Substitutions in a minibinder for a Crenobacter chagasin domain protein

The target was the proteinase inhibitor I42 chagasin domain-containing protein from Crenobacter.

Target sequence: MDIWKPGSLLLLASILAGCASAPPRQEAGAQRTPGAGVVLSEADNGLAVSLAPSQALLVELPAQPSTGYGWSWRMRGSALLEADGEPVFLPEKPGLAGGRGLEQWTLRARTRGQGVLVFEYRRPWEGGVPLRELSFPVRVD

Starting binder sequence: QFTAEELFSEEGLREVERLVRDNPEARKGFEWIVRQYRASGPAGRQRIALMMQALYDEMEAEARAQ

A model of the two together, with the target as the first chain:
């Protein structure tokens, strides 16, 4: 899906990434899980992530799509990652229509280098500043 | 009244299109939602349908306030 909507869609409305400071000088290594890869949550905002080529990165973020809000992502700097499939929504309480849950994105390292992974939470029909913005410095070695 | 699934029928799409016609931001968001829905499999469509319902409800409420 490459077509951008003028005036607010998630990717074009990714105005300047927030000025969240990267942690000074230390790269907190990503937690490795057996056979899976790195998992990030909202609490990991700002955490620097190191990935090997082809390594998966799972990002799980709070969401309530019945409000119209959804997550989108982009790379700032080098484009190191690509989506591996479509995002999915996991309701916190099964059977509760319109409830909260987690939006899961699977991304995969494709290119060596450094960049910043940015996630924004917004309604696709609204311009302006996103409701939430997360940044994760990324290195692929 | 439309359910989330009915909003993606020919009739539902026509109605949302009518509601967003005079709001350029809403029209662009509607078009994005439709493209995402068409590009998604069943697992991804649930999220998108909820977002369409939210758009429809907001636009319908705005129309009544006029």
């Amino acid at each position: 899906m490459d077509i951008w909507k003028p005036g607010s869609l998630l990717l074009l409305a990714s105005i300047l990434a927030g000025c969240a400071s990267a942690p000074p000088r230390q790269e907190a290594g990503a937690q490795r899980t057996p056979g899976a890869g790195v998992v990030l949550s909202e609490a990991d905002n700002g955490l620097a992530v190191s990935l090997a080529p082809s390594q998966a990165l799972l990002v799980e973020l709070p969401a309530q799509p019945s409000t119209g809000y959804g997550w989108s992502w982009r790379m700032r700097g080098s484009a190191l990652l690509e989506a591996d499939g479509e995002p999915v929504f996991l309701p916190e309480k099964p059977g509760l229509a319109g409830g909260r849950g987690l939006e899961q994105w699977t991304l995969r390292a494709r290119t060596r280098g450094q960049g910043v992974l940015v996630f924004e939470y917004r309604r696709p029909w609204e311009g302006g500043v996103p409701l939430r913005e997360l940044s994760f410095p990324v290195r692929v070695d | 009244q439309f359910t989330a699934e009915e909003l993606f029928s020919e009739e539902g799409l026509r109605e949302v299109e009518r509601l967003v016609r005079d709001n350029p931001e809403a029209r662009k968001g509607f078009e994005w939602i439709v493209r995402q829905y068409r590009a998604s499999g069943p697992a991804g469509r649930q999220r998108i349908a909820l977002m369409m319902q939210a758009l429809y409800d907001e636009m319908e409420a705005e129309a009544r306030a006029q």

No experiment stands behind the structures or binding outcomes described here; all are computed predictions.

The first mutant, E11->A, was predicted to leave binding essentially unchanged. Neither the glutamate nor the alanine, in the binder's second helix, made steady contact with the target, and the starting design remained the incumbent.

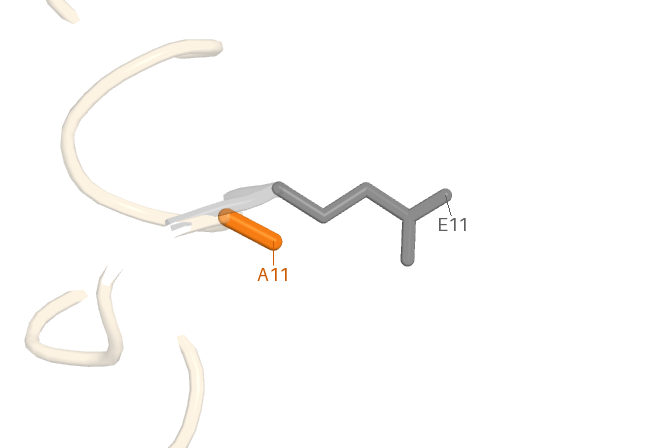
E11->A, with no target residue close enough to draw; in the close-ups the old side chain is gray, the new one orange and target residues blue. Only one of the repeated predictions is pictured each time, with dashes for its possible hydrogen bonds; the discussion ignores those that don't recur across predictions.

A63->E likewise made no appreciable difference to predicted binding. This position, near the end of the binder's fourth helix, had no lasting contact with the target before or after it gained a charge. The substitution was not kept.

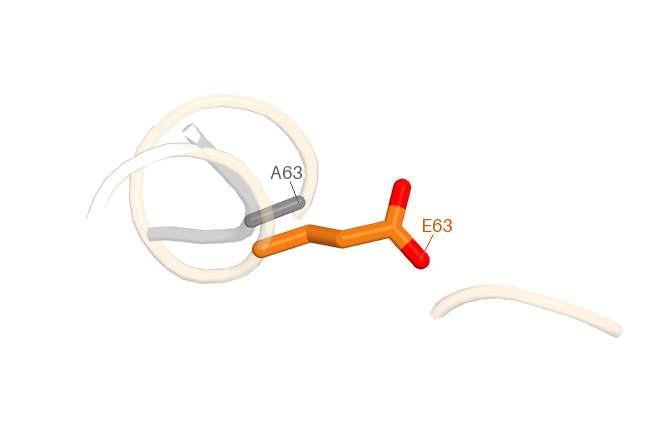
A63->E, with no target residue within drawing distance.

G29->E was predicted to impair binding severely. The glycine, in the third helix, had just grazed the target's P124 and W125, and the mutant could not be placed on the target with confidence. Glycine lets a helix approach its partner closely, and a long, charged side chain probably found no room against these rings.

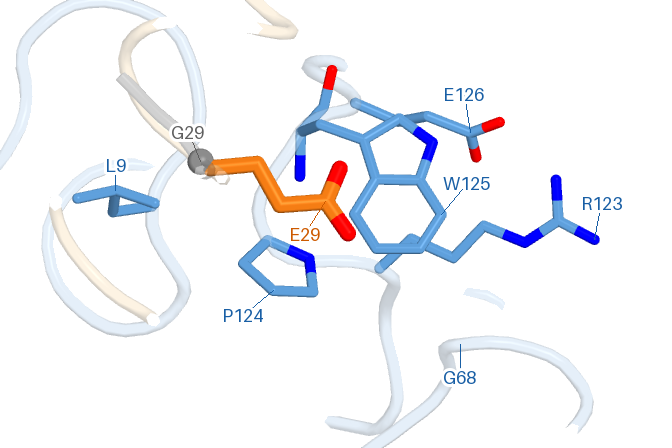
G29->E laid onto the earlier pose, near target residues including P124, W125 and E126.

With E62->K, binding was predicted to improve, and the mutant became the incumbent. Neither residue at this fourth-helix position touched the target steadily, so the contacts did not explain the gain. Reversing a charge can alter helix stability or longer-range electrostatics, but either explanation would be conjecture.

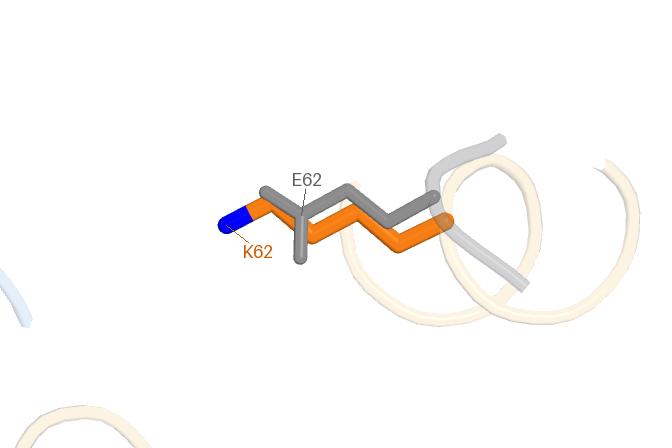
E62->K, with no target residue near enough to be shown.

G41->S had little predicted effect on binding. The glycine, in the loop before the fourth helix, had hydrogen-bonded through its backbone to the target's E86. Serine, whose hydroxyl suits a carboxylate partner, preserved that bond and added another to E86, while the binder's M51 lost contact with the target's G70. The incumbent was retained.

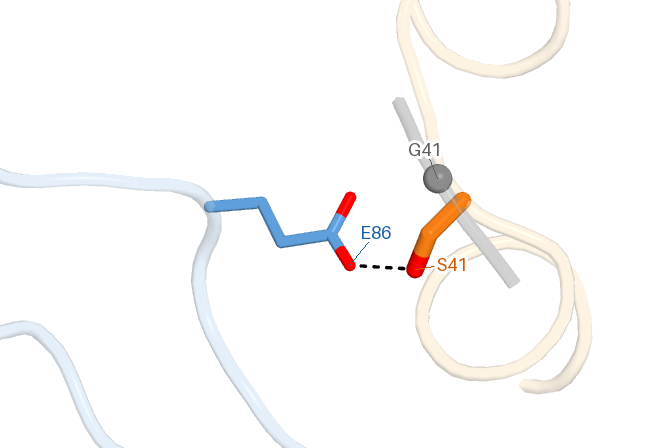
G41->S beside the target's E86.

A large impairment of binding was predicted for G44->I. This fourth-helix glycine had also formed a backbone hydrogen bond to the target's E86, and with isoleucine no reliable pose emerged. A bulky, branched side chain may have obstructed the close approach of the binder's backbone.

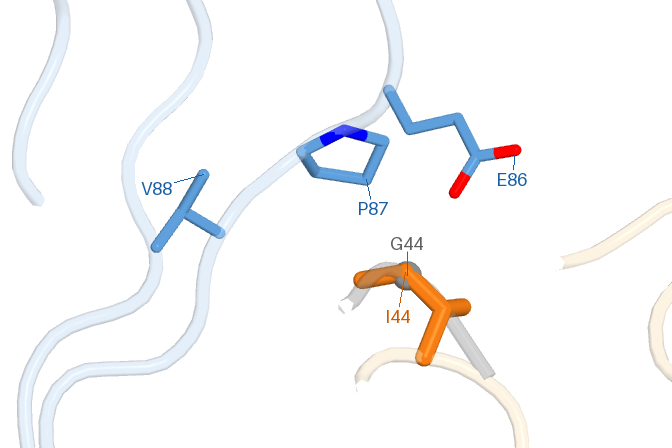
G44->I with the target's E86, P87 and V88.

A54->P was also predicted to impair binding greatly. The alanine had rested against the target's W125, whereas the mutant gave no trustworthy complex. Proline lacks the amide hydrogen needed for helical hydrogen bonding, so it probably distorted the fourth helix, which carried much of the interface.

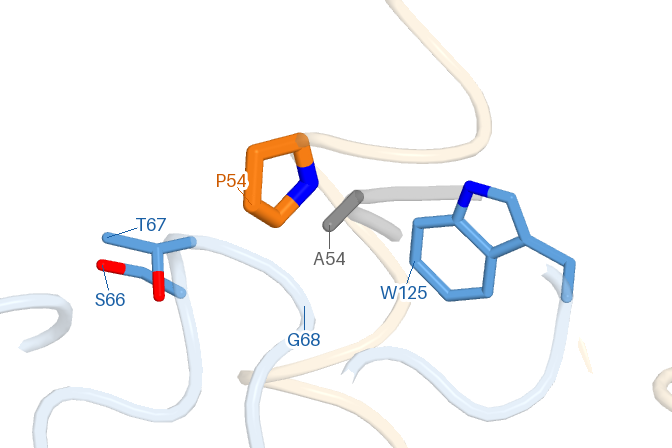
A54->P superimposed on the earlier pose, with the target's S66, T67, G68 and W125.

The neighbouring substitution L55->Y was predicted to impair binding. Tyrosine contacted the target's W125, as leucine had, but the surrounding contacts changed. The binder's A54 exchanged W125 for T67, its E58 lost a hydrogen bond to W125, and its M51 lost the target's G70. The larger, more rigid ring apparently disturbed the fit around the tryptophan.

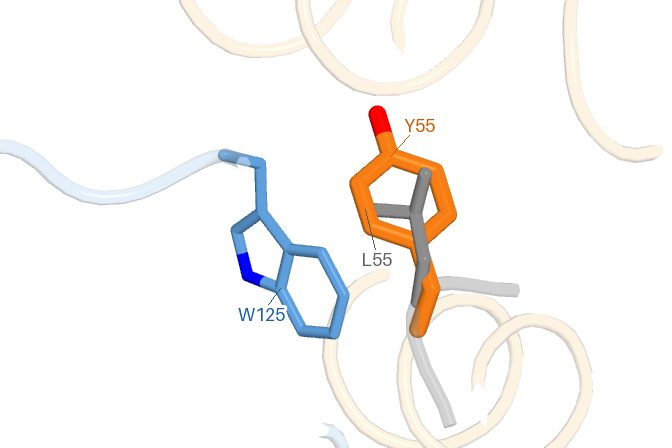
L55->Y against the target's W125.

For R47->S, the prediction was that binding would be strongly impaired. From the fourth helix, the arginine had lain against the target's P65, P87, F89 and E103, forming a salt bridge with E103. Serine retained only P65 and F89, the pose shifted, and the binder's G44 lost its backbone bond to the target's E86. Arginine offers both a long nonpolar stem and a positive tip, and serine could probably replace neither.

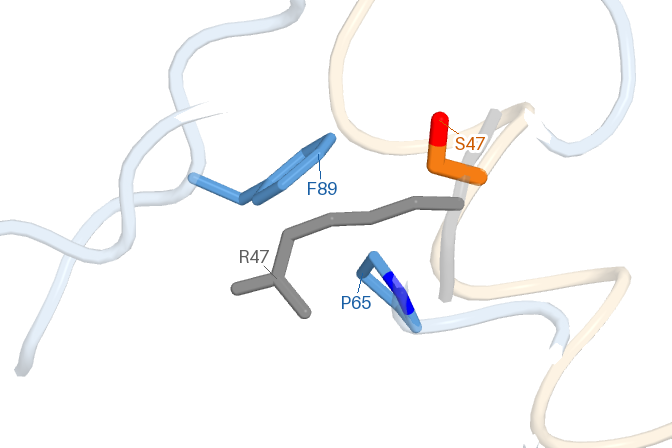
R47->S with the target's P65 and F89, the old binder laid onto the new pose.

Together, E25->T and G41->S were predicted to improve binding, and both were carried forward in the new incumbent. In the third helix, E25 had only brushed the target's loop from P124 to G127, whereas threonine settled against E126. S41 again added a hydrogen bond to the target's E86, although the binder's G44 lost its own. Since G41->S alone had been neutral, the gain plausibly involved T25, which removed a negative charge near the acidic E126. E25->T was not tested alone, however, and the pair may have acted jointly.

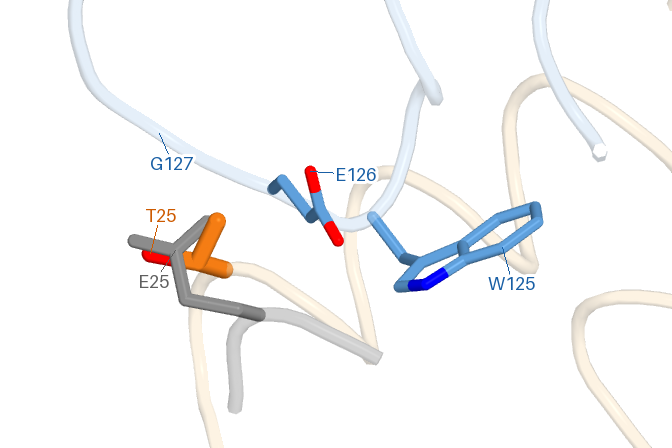
E25->T near the target's W125, E126 and G127.

The combination of M51->W and E58->K, both in the fourth helix, was predicted to impair binding heavily. M51 had contacted the target's P65, G68 and P124; tryptophan gave up P65, reached W125 and hydrogen-bonded to the backbone of Y69. E58 had formed a salt bridge with the target's R123 and both touched and hydrogen-bonded to W125, whereas lysine merely placed a like charge beside R123. The pose shifted, and the binder's T25, R47 and L50 lost contact with the target's E126, F89 and S66, respectively. Added bulk and charge repulsion were both plausible causes, and they could not be separated.

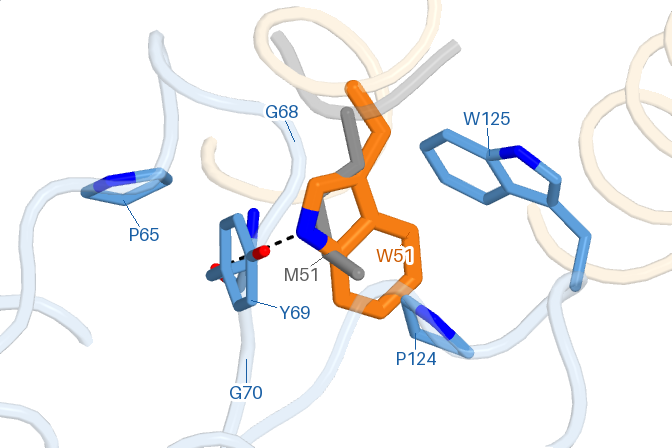
M51->W among the target's P65, G68, Y69, G70, P124 and W125.

L55->A was predicted to impair binding sharply. It shortened a side chain that had leaned on the target's W125, and no dependable pose was found. Taken with the tyrosine mutant, this suggested that the site needed a hydrophobic group of about leucine's size and shape.

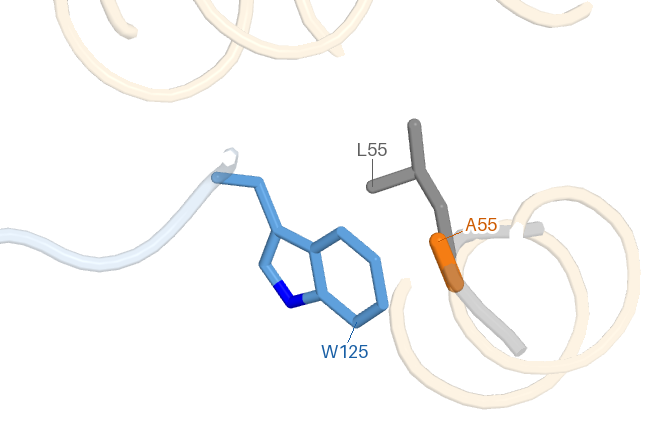
L55->A overlaid on the earlier pose, beside the target's W125.

Predicted binding stayed about the same with A54->V. Valine kept alanine's contact with the target's W125 and also reached T67 and G68, but the binder's R47 lost the target's F89 and its L50 lost S66. These gains and losses may have cancelled, and the incumbent stood.

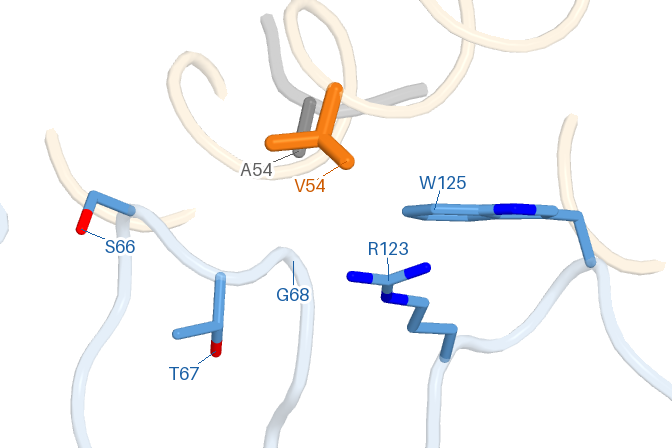
A54->V with the target's S66, T67, G68, R123 and W125.

At the same position, A54->G was predicted to improve binding and gave the next incumbent. Glycine gave up the contact with the target's W125 and only skimmed S66, but the pose shifted. The binder's W32 and M51 now reached W125, and its L50 moved from the target's S66 to F89. The salt bridge from the binder's R47 to E103 and the hydrogen bond from its E58 to W125 were lost. Because valine had been tolerated, simple crowding seemed an unlikely explanation; removing the side chain more probably allowed a different seating with better hydrophobic packing.

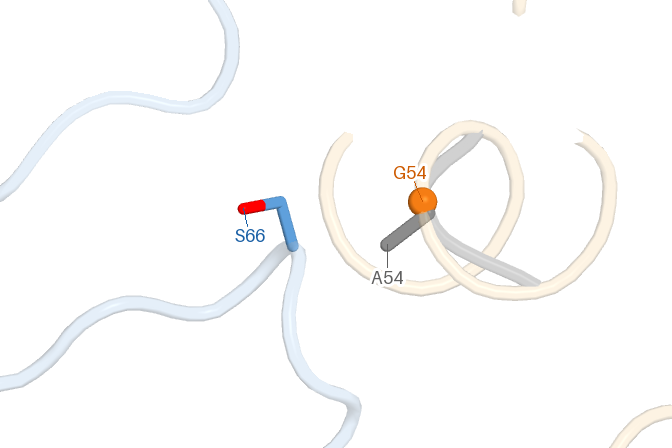
A54->G near the target's S66, with the old binder laid onto the new pose.

R47->E was predicted to impair binding by a wide margin. Even without its salt bridge, the arginine had lain against the target's P65, F89 and E103. Glutamate lost these contacts and instead hydrogen-bonded to the backbone of the target's G98. In the shifted pose, the binder's S41 and T25 parted from the target's E86 and E126. Repulsion from E103 may have contributed, but the uncharged serine had also fared badly, which suggested that arginine's reach mattered as well.

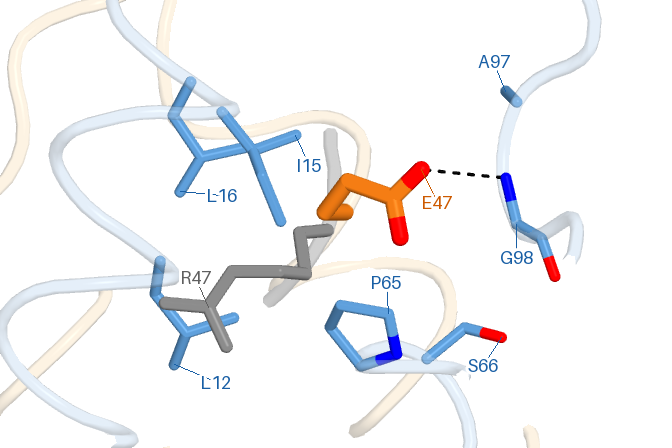
R47->E with target residues including P65, S66, A97 and G98, the old binder laid onto the new pose.

L50->I left predicted binding much as it was, and was not adopted. Like leucine at this fourth-helix position, isoleucine contacted the target's P65 and F89, and it also touched S66. This nonpolar patch appeared to accept either branching pattern.

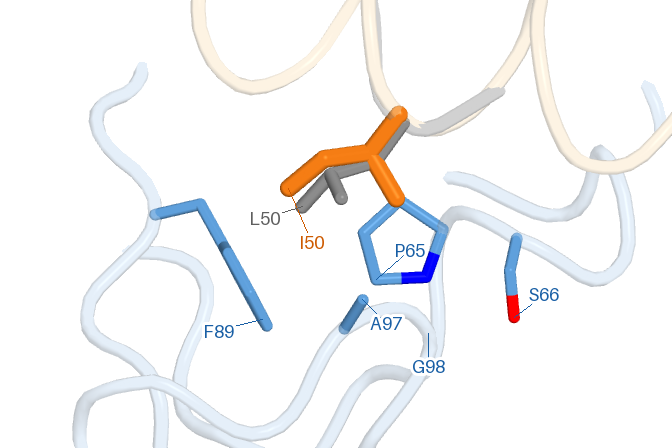
L50->I with the target's P65, S66, F89, A97 and G98.

Nor was L50->M predicted to change binding appreciably. Methionine maintained the contacts with the target's P65 and F89 and extended to G99, again suggesting that greasy side chains of similar size were interchangeable here. The incumbent kept its leucine.

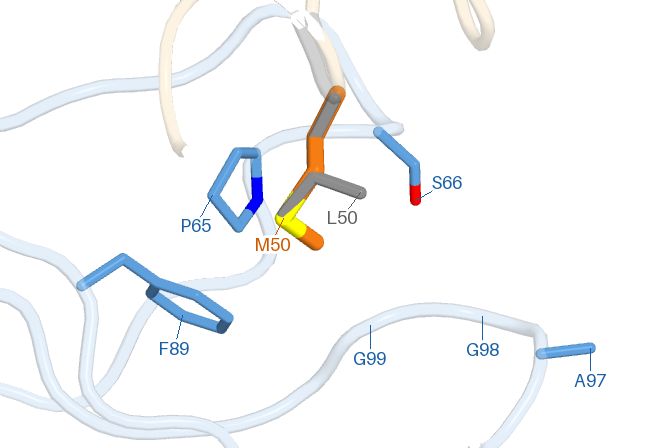
L50->M with the target's P65, S66, F89 and A97 to G99.

Pairing M51->V with E58->D was predicted to impair binding substantially. Valine held the target's G68 and P124 but lost methionine's contacts with P65 and W125. Aspartate preserved the salt bridge to the target's R123 and touched and hydrogen-bonded to W125, though it lay close to the like-charged E126. As the pose shifted, the binder's R47 regained its salt bridge to E103, while its W32 and L50 lost the target's W125 and F89. The added polar bonds apparently did not make up for the lost packing, although neither substitution could be blamed individually.

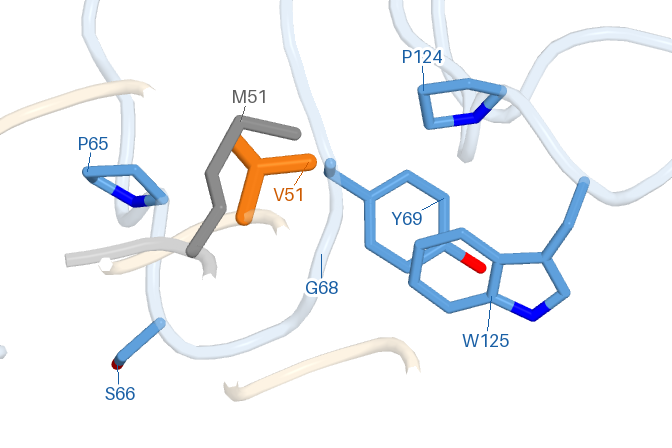
M51->V among the target's P65, S66, G68, Y69, P124 and W125.

Binding was predicted to be greatly impaired by G44->H with E58->Y. Histidine pressed against the target's E86, where glycine had only lightly met E86 and P87. Tyrosine scarcely reached the target's R123, and the salt bridge was gone. The pose moved, separating the binder's W32 and M51 from W125 and its T25 from E126. The outcome agreed with the earlier intolerance of isoleucine at position 44, but the missing salt bridge could also have been responsible.

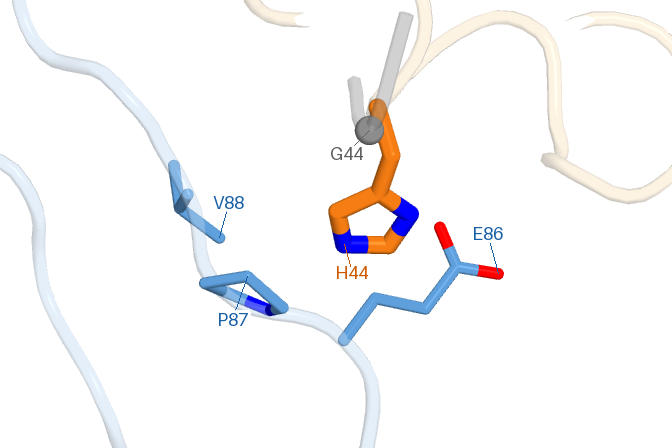
G44->H with the target's E86, P87 and V88, the old binder laid onto the new pose.

The best design overall carried E25->T, G41->S, A54->G and E62->K. It was predicted to bind far better than the starting design, and its interface was modelled with confidence.

Final binder sequence: QFTAEELFSEEGLREVERLVRDNPTARKGFEWIVRQYRASSPAGRQRIALMMQGLYDEMEAKARAQ

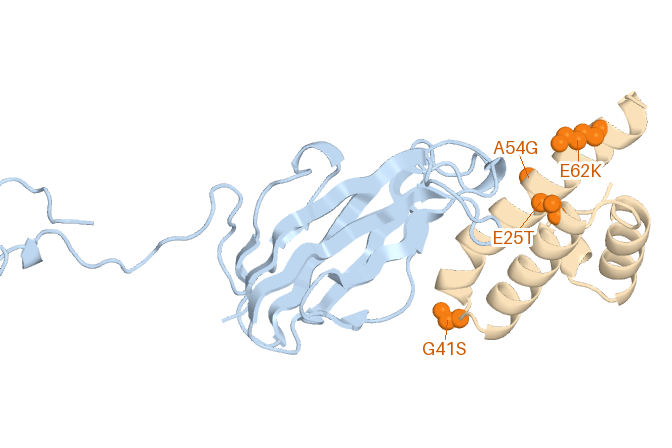
The final complex, with the target pale blue, the binder pale orange and side chains that differ from the start as orange spheres.

Overall, the predictions favored a binder that surrounded the target's P124 and W125 with hydrophobic side chains, supplied here by W32, I33, M51 and L55. Leucine was preferred at binder position 55 over both alanine and tyrosine. Methionine at 51 spanned the target's P65, G68, P124 and W125, though its replacements were tested only in pairs. The target's P65 and F89 accepted leucine, isoleucine or methionine from position 50, and called for arginine at 47, whose packing alongside E103 persisted even without a salt bridge.

Around this core, the predictions favored glutamate at binder position 58 opposite the target's R123, again on the evidence of paired substitutions, and threonine at 25 beside E126 in combination with serine at 41 bonded to E86. Lysine at 62 helped without direct contact. Glycine was the favored residue at 29, 44 and 54, although 54 also tolerated alanine and valine. The changes to avoid were bulk at 29 or 44, proline at 54, a short or acidic residue at 47, and any exchange that added polar contacts at the cost of the packing around the target's W125 and F89.